# Side-chain changes in a nanobody against an alphaproteobacterial metal-binding protein

The target is a metal-binding protein from Alphaproteobacteria, possibly a single domain of it.

Target sequence: MTAPPITLHVCLGCRAAGDDDADRAGSRLHAALADRLAGRSDIRLSGVDCLSVCKRPVTVALAAPDKWTYVAADAADPDEVAAAAALYASSDDGRVPWRDRPPLLKSGLVACIPPQPETRR

Starting nanobody, numbered sequentially along the chain: QVQLQESGGGLVQPGGSLRLSCAASGSSLSIYSEGWYRQDPGKGRELVALIYSNGGTKYAGSVKGRFTISRDNAKNTVYLEMSSLKPEDTAVYYCNALIRESRYDYELFWGQGTQVTVSS

Predicted starting complex, target first:
Amino acid sequence: MTAPPITLHVCLGCRAAGDDDADRAGSRLHAALADRLAGRSDIRLSGVDCLSVCKRPVTVALAAPDKWTYVAADAADPDEVAAAAALYASSDDGRVPWRDRPPLLKSGLVACIPPQPETRR
Amino acid sequence: QVQLQESGGGLVQPGGSLRLSCAASGSSLSIYSEGWYRQDPGKGRELVALIYSNGGTKYAGSVKGRFTISRDNAKNTVYLEMSSLKPEDTAVYYCNALIRESRYDYELFWGQGTQVTVSS
Repeated sequence: MTAPPITLHVCLGCRAAGDDDADRAGSRLHAALADRLAGRSDIRLSGVDCLSVCKRPVTVALAAPDKWTYVAADAADPDEVAAAAALYASSDDGRVPWRDRPPLLKSGLVACIPPQPETRR
Repeated sequence: QVQLQESGGGLVQPGGSLRLSCAASGSSLSIYSEGWYRQDPGKGRELVALIYSNGGTKYAGSVKGRFTISRDNAKNTVYLEMSSLKPEDTAVYYCNALIRESRYDYELFWGQGTQVTVSS
């Protein structure tokens, strides 16, 4: 059984100081990640309208079945975000050892949420 | 199922012009943005131009003033008009689209790419 891809959510609506409606920090980060993550089948790049951490743009989330969910803010560097996603994808339960965490998953971290159990019948 | 198909690539001399097209297939598409990216062999893929659903556009500095992105909503097609082409514009050009696939998020779709070669 192949593992499902992890999802990287990017807040498309996140604004930096001076942004207008057409050109937002979140949309810029998403566009930059599109090239960094092109060709990867283990990371799905998602855009969402809002992740509700507007005061610390840009907000991202890493999620997958049976893995911890990370919500992080102050994401600015697409290379750092892509590296964080790759580390998350390679982790069985989504946890990244503290020593290996980039600043996004240290000072940028907003929350870690335990995995939801699989639906049972 | 969304599919993107690029066309319009080819060989052109420096200073020449090309028009790339990217046609989106699928029913009831809700598009956040569409873009053109390009990639040289052995290099990363770089953003060339974006167009948002509200009509806003963004260009890479290296192509600003020479390239124009536009969208024909009736045809579900986005265009890249390229003029004053230079040898450094040689690349495989990919279109993409950020399309709502659920009530909560947008998903990114890529085309297969079309080769643009600028040489004498």

All structures here were predicted by computer, and each outcome was calculated from the modelled interface, not measured.

## 1. Y32G

In short, Y32G was predicted to bind far worse than the starting sequence, which remained the working design. The nanobody's Tyr32, in CDR1, had rested against target Leu12 and hydrogen-bonded to target Ser27, bridging a loop and a helix. With glycine, the complex could not be modelled with confidence. Glycine removes both the ring and the hydroxyl and makes the backbone more flexible, and any of these could have contributed.

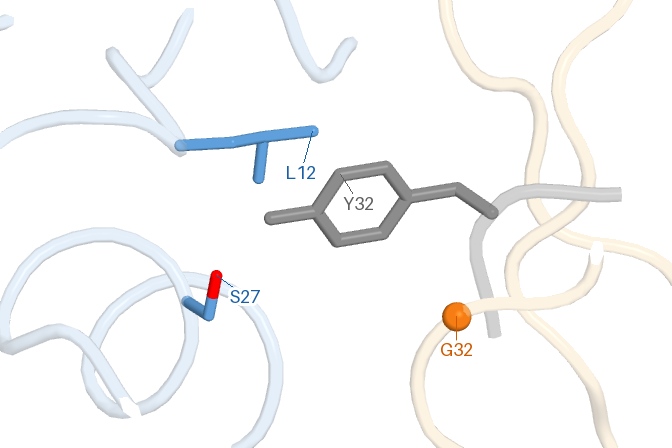
Y32G is shown with target Leu12 and Ser27, with the old side chain in gray, the new one in orange and target residues in blue. In every panel, a dashed line is a polar contact in that particular model; the text counts only contacts that most of the models share.

## 2. Y104L

Between Y104L and the working design, the predicted binding advantage went to the working design. Tyr104, in the nanobody's CDR3, had only grazed target Val48, yet the leucine variant had no reliable binding geometry. So faint a contact does not explain the loss. The tyrosine may have helped shape its own loop.

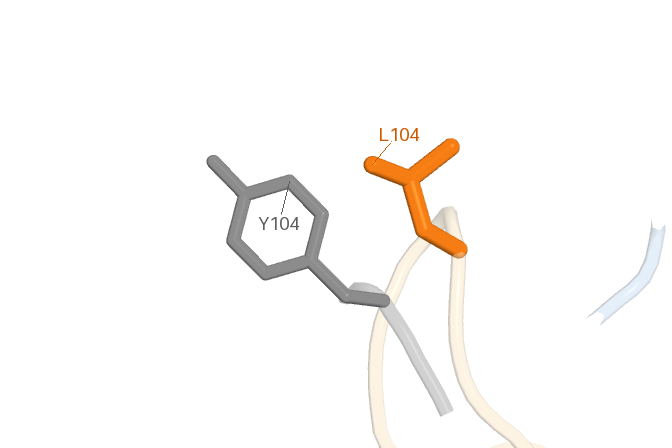
Y104L is shown in close-up, with no target residue near enough to be drawn.

## 3. N96M

The modelled interface of N96M was poorer than that of the working design, and the change was dropped. Asn96, at the base of CDR3, had brushed Ala34 on the target helix. Methionine made no lasting contact with the target, and the nanobody's Trp110 lost its packing against target Ala38. A longer, greasier side chain thus buried nothing new across the interface and may have disturbed a useful neighbor.

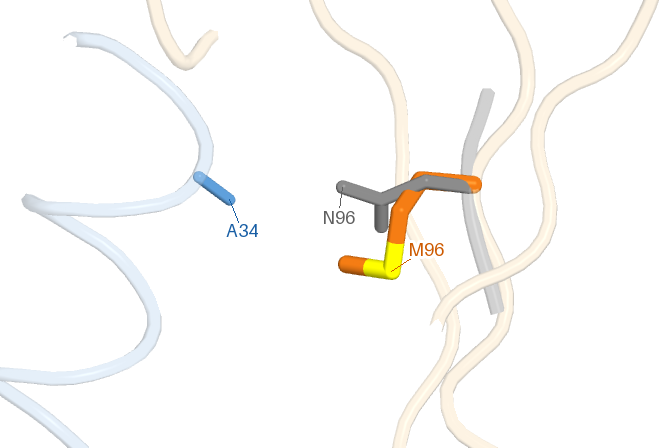
N96M is shown with target Ala34.

## 4. Y32W

The computed effect of Y32W on binding was unfavorable, so tyrosine stayed. Tryptophan reproduced both of the CDR1 tyrosine's interactions, lying against target Leu12 and hydrogen-bonding to target Ser27. Elsewhere, however, the nanobody's Trp110 came away from target Ala38. The local contacts do not account for the decline, although the bulkier ring may have slightly altered how the nanobody sat on the target.

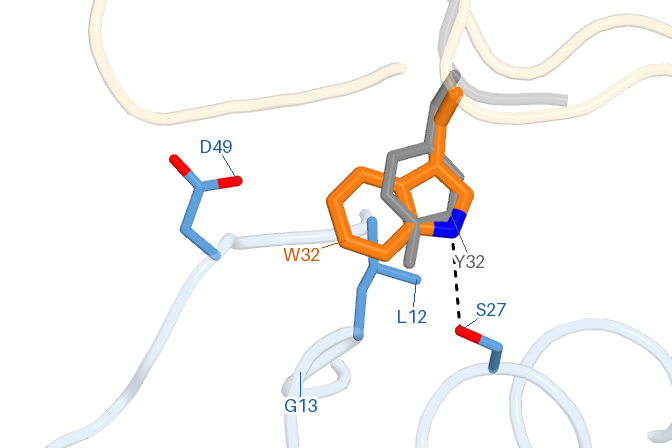
Y32W is shown with target Leu12, Gly13, Ser27 and Asp49.

## 5. Y106R

For Y106R, the prediction was much weaker binding, and the change was discarded. Tyr106, in CDR3, had packed against target Leu12 and Gly47, while its backbone hydrogen-bonded to the backbone of Gly47, part of a target strand. The arginine variant could not be placed reliably on the target. Glycine has no side chain and leaves room for a flat ring to lie close to the strand, a role that a flexible, charged arginine probably fills poorly.

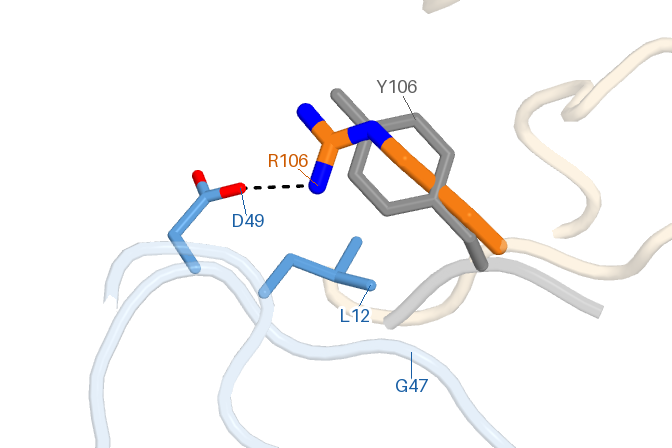
Y106R is shown with target Leu12, Gly47 and Asp49.

## 6. Y104S

Set against Y104S, the working design kept the edge in predicted binding. Where the CDR3 tyrosine had just reached target Val48, serine made glancing contacts with target Gly47, Val48 and Asp49. Lightly touching more residues brought no benefit. Since both leucine and serine fell short here, the aromatic ring may do structural work that its target contacts do not reveal.

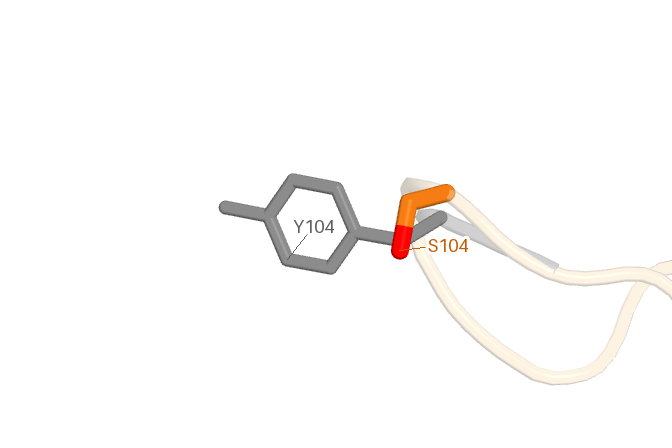
Y104S is shown in close-up, with no target residue within drawing range.

## 7. L98H+D105H

L98H+D105H gave a worse predicted interface than the working design, and neither change was kept. In CDR3, Leu98 had packed against target Leu12 and His30, and Asp105 had hydrogen-bonded to target Ser46. With both histidines present, the modelled arrangement of the two proteins was uncertain. A polar ring could be a poor substitute for leucine beside target Leu12, but the two changes came together and the loss cannot be assigned to either.

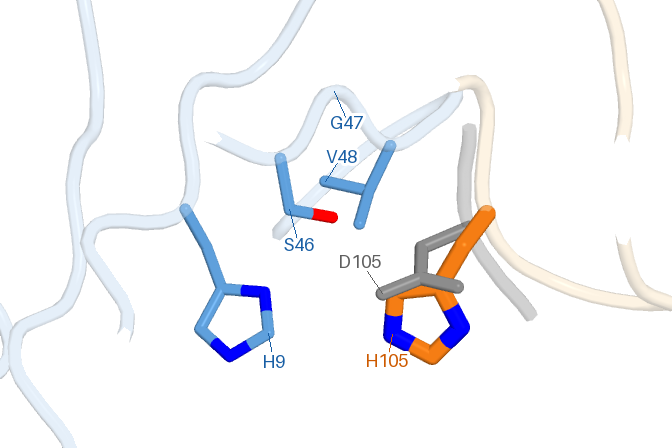
D105H is shown with target His9, Ser46, Gly47 and Val48.

## 8. Y106T

The predicted effect of Y106T on binding was strongly unfavorable, leaving the working design as it was. Like arginine, threonine at this CDR3 position gave no trustworthy model of the complex. It is too short to replace the tyrosine's broad contact with target Leu12 and Gly47. Both replacements could in principle still form the backbone hydrogen bond to target Gly47, which suggests that the ring helps hold this stretch of the loop in place.

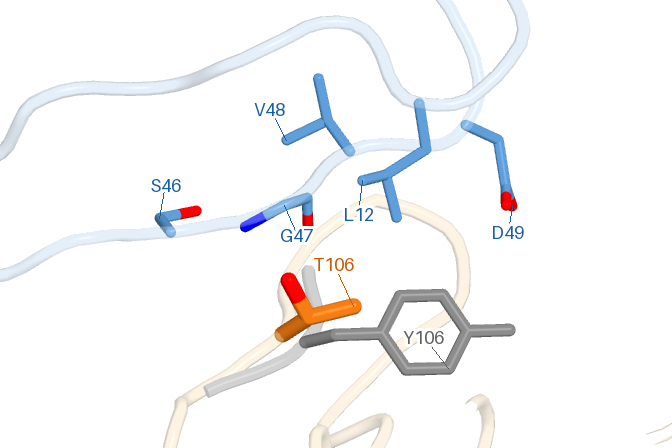
Y106T is laid onto the earlier design's pose, with target Leu12, Ser46, Gly47, Val48 and Asp49.

## 9. R103K+D105I

The upshot for R103K+D105I was better predicted binding, and this variant became the working design. Both changes lay in CDR3. Position 103 had no persistent target contact as either arginine or lysine. At position 105, the aspartate's hydrogen bond to target Ser46 gave way to light contacts between isoleucine and target His9, Ser46, Gly47 and Val48. Farther off, the nanobody's Tyr32 traded its hydrogen bond to target Ser27 for packing, and its Tyr52 gained contact with target Asp23.

Isoleucine favors an extended backbone and is less costly to shield from water than aspartate, so it may suit a position beside target strands. Neither change was tested alone, however, and the credit belongs to the pair.

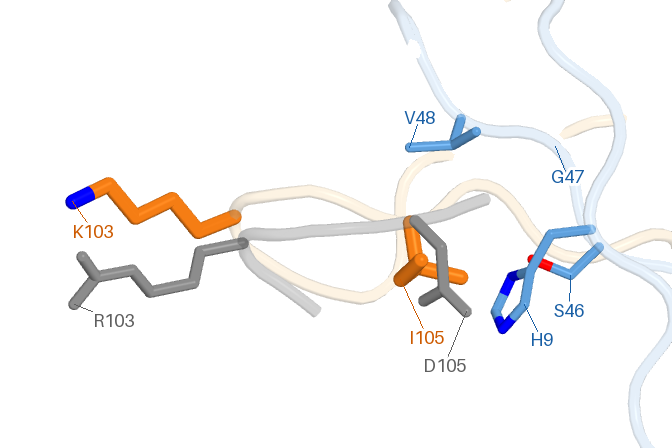
D105I and R103K are shown with target His9, Ser46, Gly47 and Val48.

## 10. S33Y

Compared with the working design, S33Y had the advantage in predicted binding and was carried forward. Ser33, in CDR1, had made no consistent contact with the target. Tyrosine reached the target helix, packing against His30 and Ala31 and hydrogen-bonding to His30. The nanobody's Leu50 also came into contact with target Ala31. The small alanine leaves space above the helix, and the ring probably filled it while supplying a polar partner for the histidine.

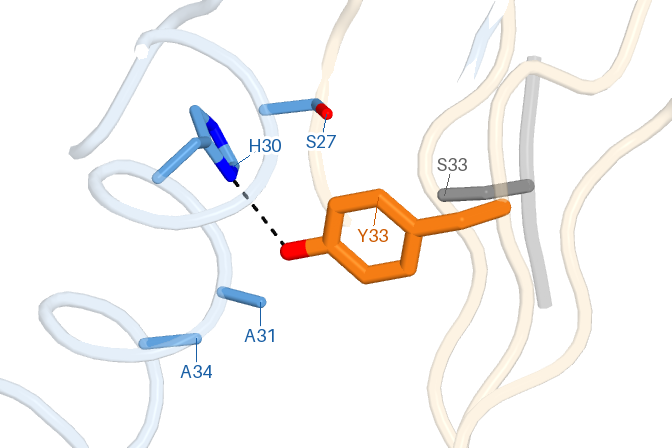
S33Y is shown with target Ser27, His30, Ala31 and Ala34.

## 11. K58R

The interface computed for K58R was better than that of the working design, so arginine was adopted. Lys58, in CDR2, had formed a salt bridge with target Asp23 and leaned against target Arg28. Arginine kept both interactions and added packing against Asp23, while the nanobody's framework Arg45 gained contact with target Asp35.

The new side chain also put a positive charge near target Arg28. Arginine's flat guanidinium group can pair with a carboxylate and stack against another arginine, which may explain why this closeness was tolerated.

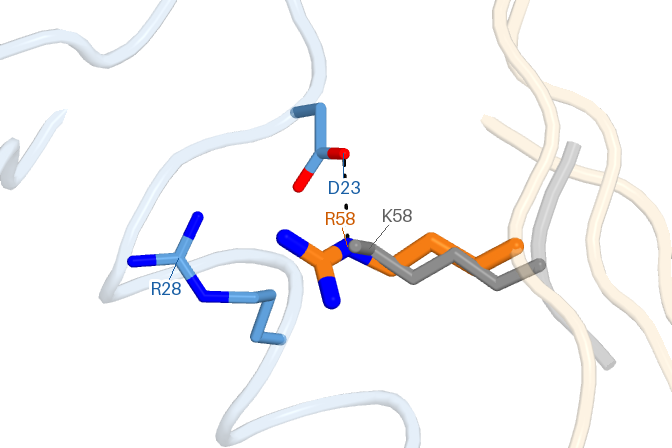
K58R is shown with target Asp23 and Arg28.

## 12. R58Y

R58Y had an unfavorable effect on modelled binding and was not retained. Tyrosine at this CDR2 position still lay against target Arg28 but lost the salt bridge and packing with target Asp23. The nanobody's Tyr32 also lost its packing on target Ala22 and Ser27 and its hydrogen bond to the Ala22 backbone.

There were gains elsewhere on the nanobody: Tyr52 hydrogen-bonded to target Asp23 and packed on Ser27, and Tyr106 hydrogen-bonded to target Asp49. These did not compensate, suggesting that the charge pair mattered more.

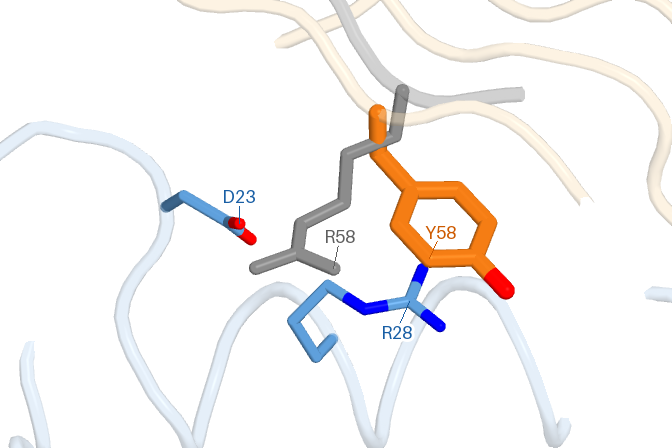
R58Y is shown with target Asp23 and Arg28.

## 13. Y32I

Put briefly, Y32I was expected to bind worse, and the working design stood. By this stage the nanobody's Tyr32 hydrogen-bonded to the backbones of target Leu12 and Ala22 and packed against both residues and Ser27. Isoleucine kept only the packing on Leu12. New contacts from the nanobody's Asn54 to target Ala22 and from its Tyr106 to target Asp49 did not make up the difference.

Taken with glycine and tryptophan, this suggests that the site prefers tyrosine's particular combination of reach, ring size and hydroxyl.

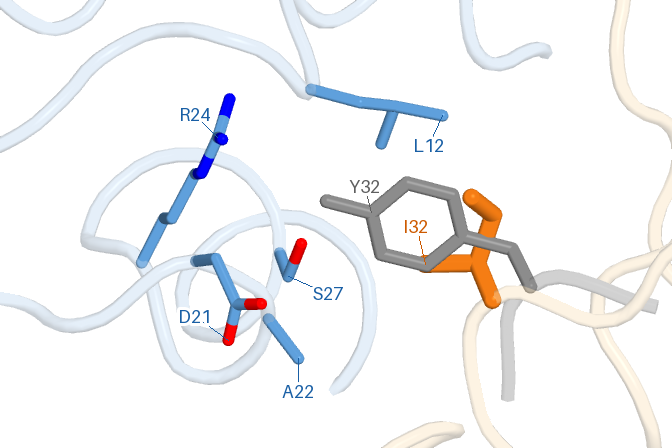
Y32I is shown with target Leu12, Asp21, Ala22, Arg24 and Ser27.

## 14. S28D+Y52F

S28D+Y52F and the working design were roughly tied in predicted binding, and the changes were not adopted. Position 28, in CDR1, stayed clear of the target as either serine or aspartate. In CDR2, Phe52 packed against target Ala22 and Asp23 just as Tyr52 had, and the nanobody's Asn54 picked up contact with Ala22. The ring at position 52 seemed to matter more than its hydroxyl, although opposing effects of the two changes cannot be excluded.

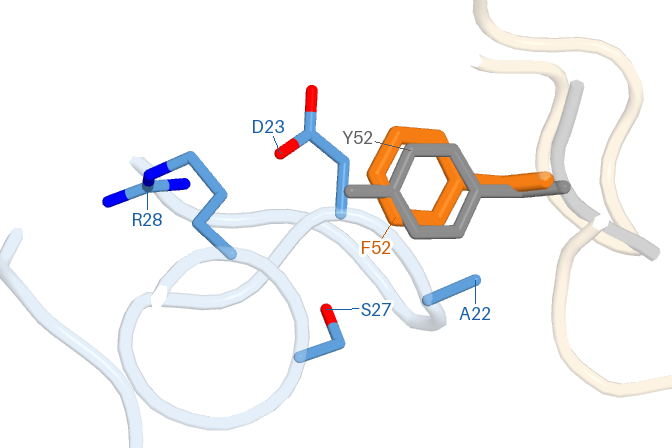
Y52F is shown with target Ala22, Asp23, Ser27 and Arg28.

## 15. E107D

The modelled interface of E107D was about as good as that of the working design, which kept its glutamate. Glu107, in CDR3, had formed a salt bridge with target Arg44. Aspartate, one carbon shorter, lost that bridge and only skimmed target Ser46. Salt bridges exposed to water often contribute little, because both partners are well solvated when apart, and that may have been the case here.

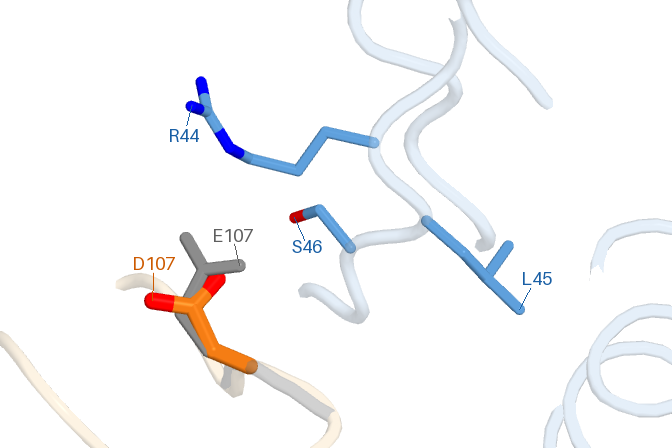
E107D is shown with target Arg44, Leu45 and Ser46.

## 16. R58E

The effect of R58E on predicted binding was highly unfavorable, so arginine stayed. Glutamate lost the CDR2 arginine's salt bridge and packing and placed a negative charge near target Asp23. It formed no salt bridge with target Arg28 in return. The nanobody's Tyr32 lost its hold on target Ala22 and swapped packing on Ser27 for a hydrogen bond, while its Asn54 gained contact with Ala22.

Positive side chains did best at position 58, neutral tyrosine did worse and glutamate far worse. That order suggests that target Asp23 sets the charge preference here.

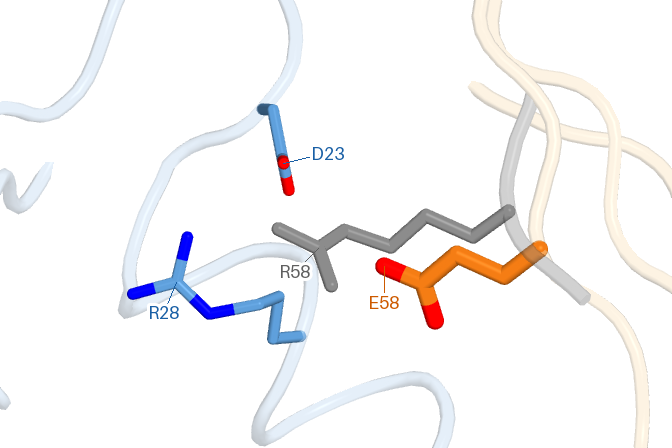
R58E is shown with target Asp23 and Arg28.

## 17. L108H

L108H came down to much poorer predicted binding and was set aside. Leu108, in CDR3, had packed against His30 and Ala34 on the target helix. Histidine kept both contacts and also reached target Leu45. However, the nanobody's Tyr32 lost its hydrogen bond and packing with target Ala22, and its Arg45 lost contact with target Asp35.

The local contacts alone do not explain so large a drop. Burying a polar ring on a largely nonpolar patch may have been costly, and may also have shifted the nanobody enough to loosen distant contacts.

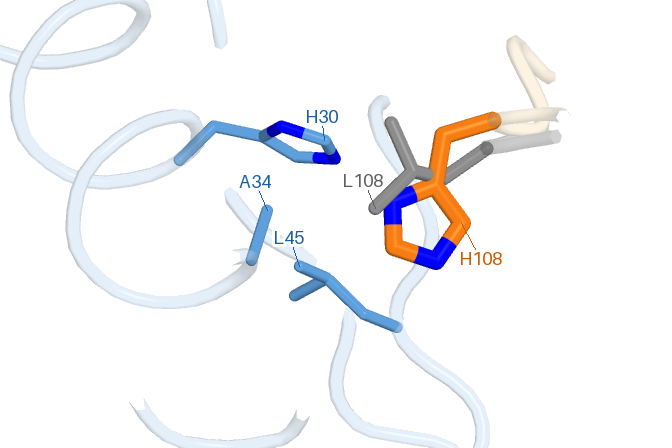
L108H is shown with target His30, Ala34 and Leu45.

## What the predictions favor against this target

The best design overall was variant 11, carrying S33Y+K58R+R103K+D105I. It was predicted to bind far better than the starting nanobody, and its interface was modelled with confidence.

Final sequence: QVQLQESGGGLVQPGGSLRLSCAASGSSLSIYYEGWYRQDPGKGRELVALIYSNGGTRYAGSVKGRFTISRDNAKNTVYLEMSSLKPEDTAVYYCNALIRESKYIYELFWGQGTQVTVSS

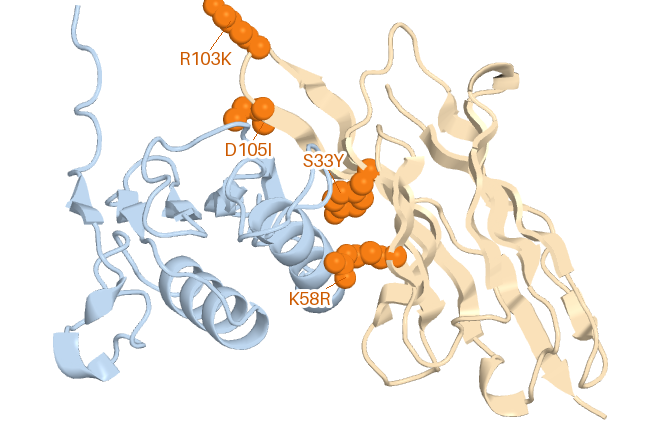
The whole final complex is shown with the target in pale blue, the nanobody in pale orange and the side chains that differ from the start as orange spheres.

The predictions favor covering the target helix with aromatic and aliphatic side chains. On the nanobody, Tyr33 packed and hydrogen-bonded at target His30, while Leu98 and Leu108 lay against the same residue. Framework Tyr37, Arg45 and Trp110 extended the contact across target Ala31, Ala34, Asp35 and Ala38, though they were never varied.

Around target Leu12, the models favor tyrosine at nanobody positions 32 and 106, one reaching toward the target's Ala22 loop and the other lying along its strand at Gly47. Nanobody position 104 also did best as tyrosine despite scant contact, and Ile105 was favorable in combination with Lys103.

Target Asp23 is best met by a positive side chain at nanobody position 58, preferably arginine. The nanobody's Arg100 paired with target Asp49 but was not tested, while its Glu107 salt bridge and Tyr52 hydroxyl appeared dispensable.

The predictions argue most strongly against removing the ring at nanobody position 32 or 106, placing a negative charge opposite target Asp23, or replacing the nanobody's Leu108 with a polar ring.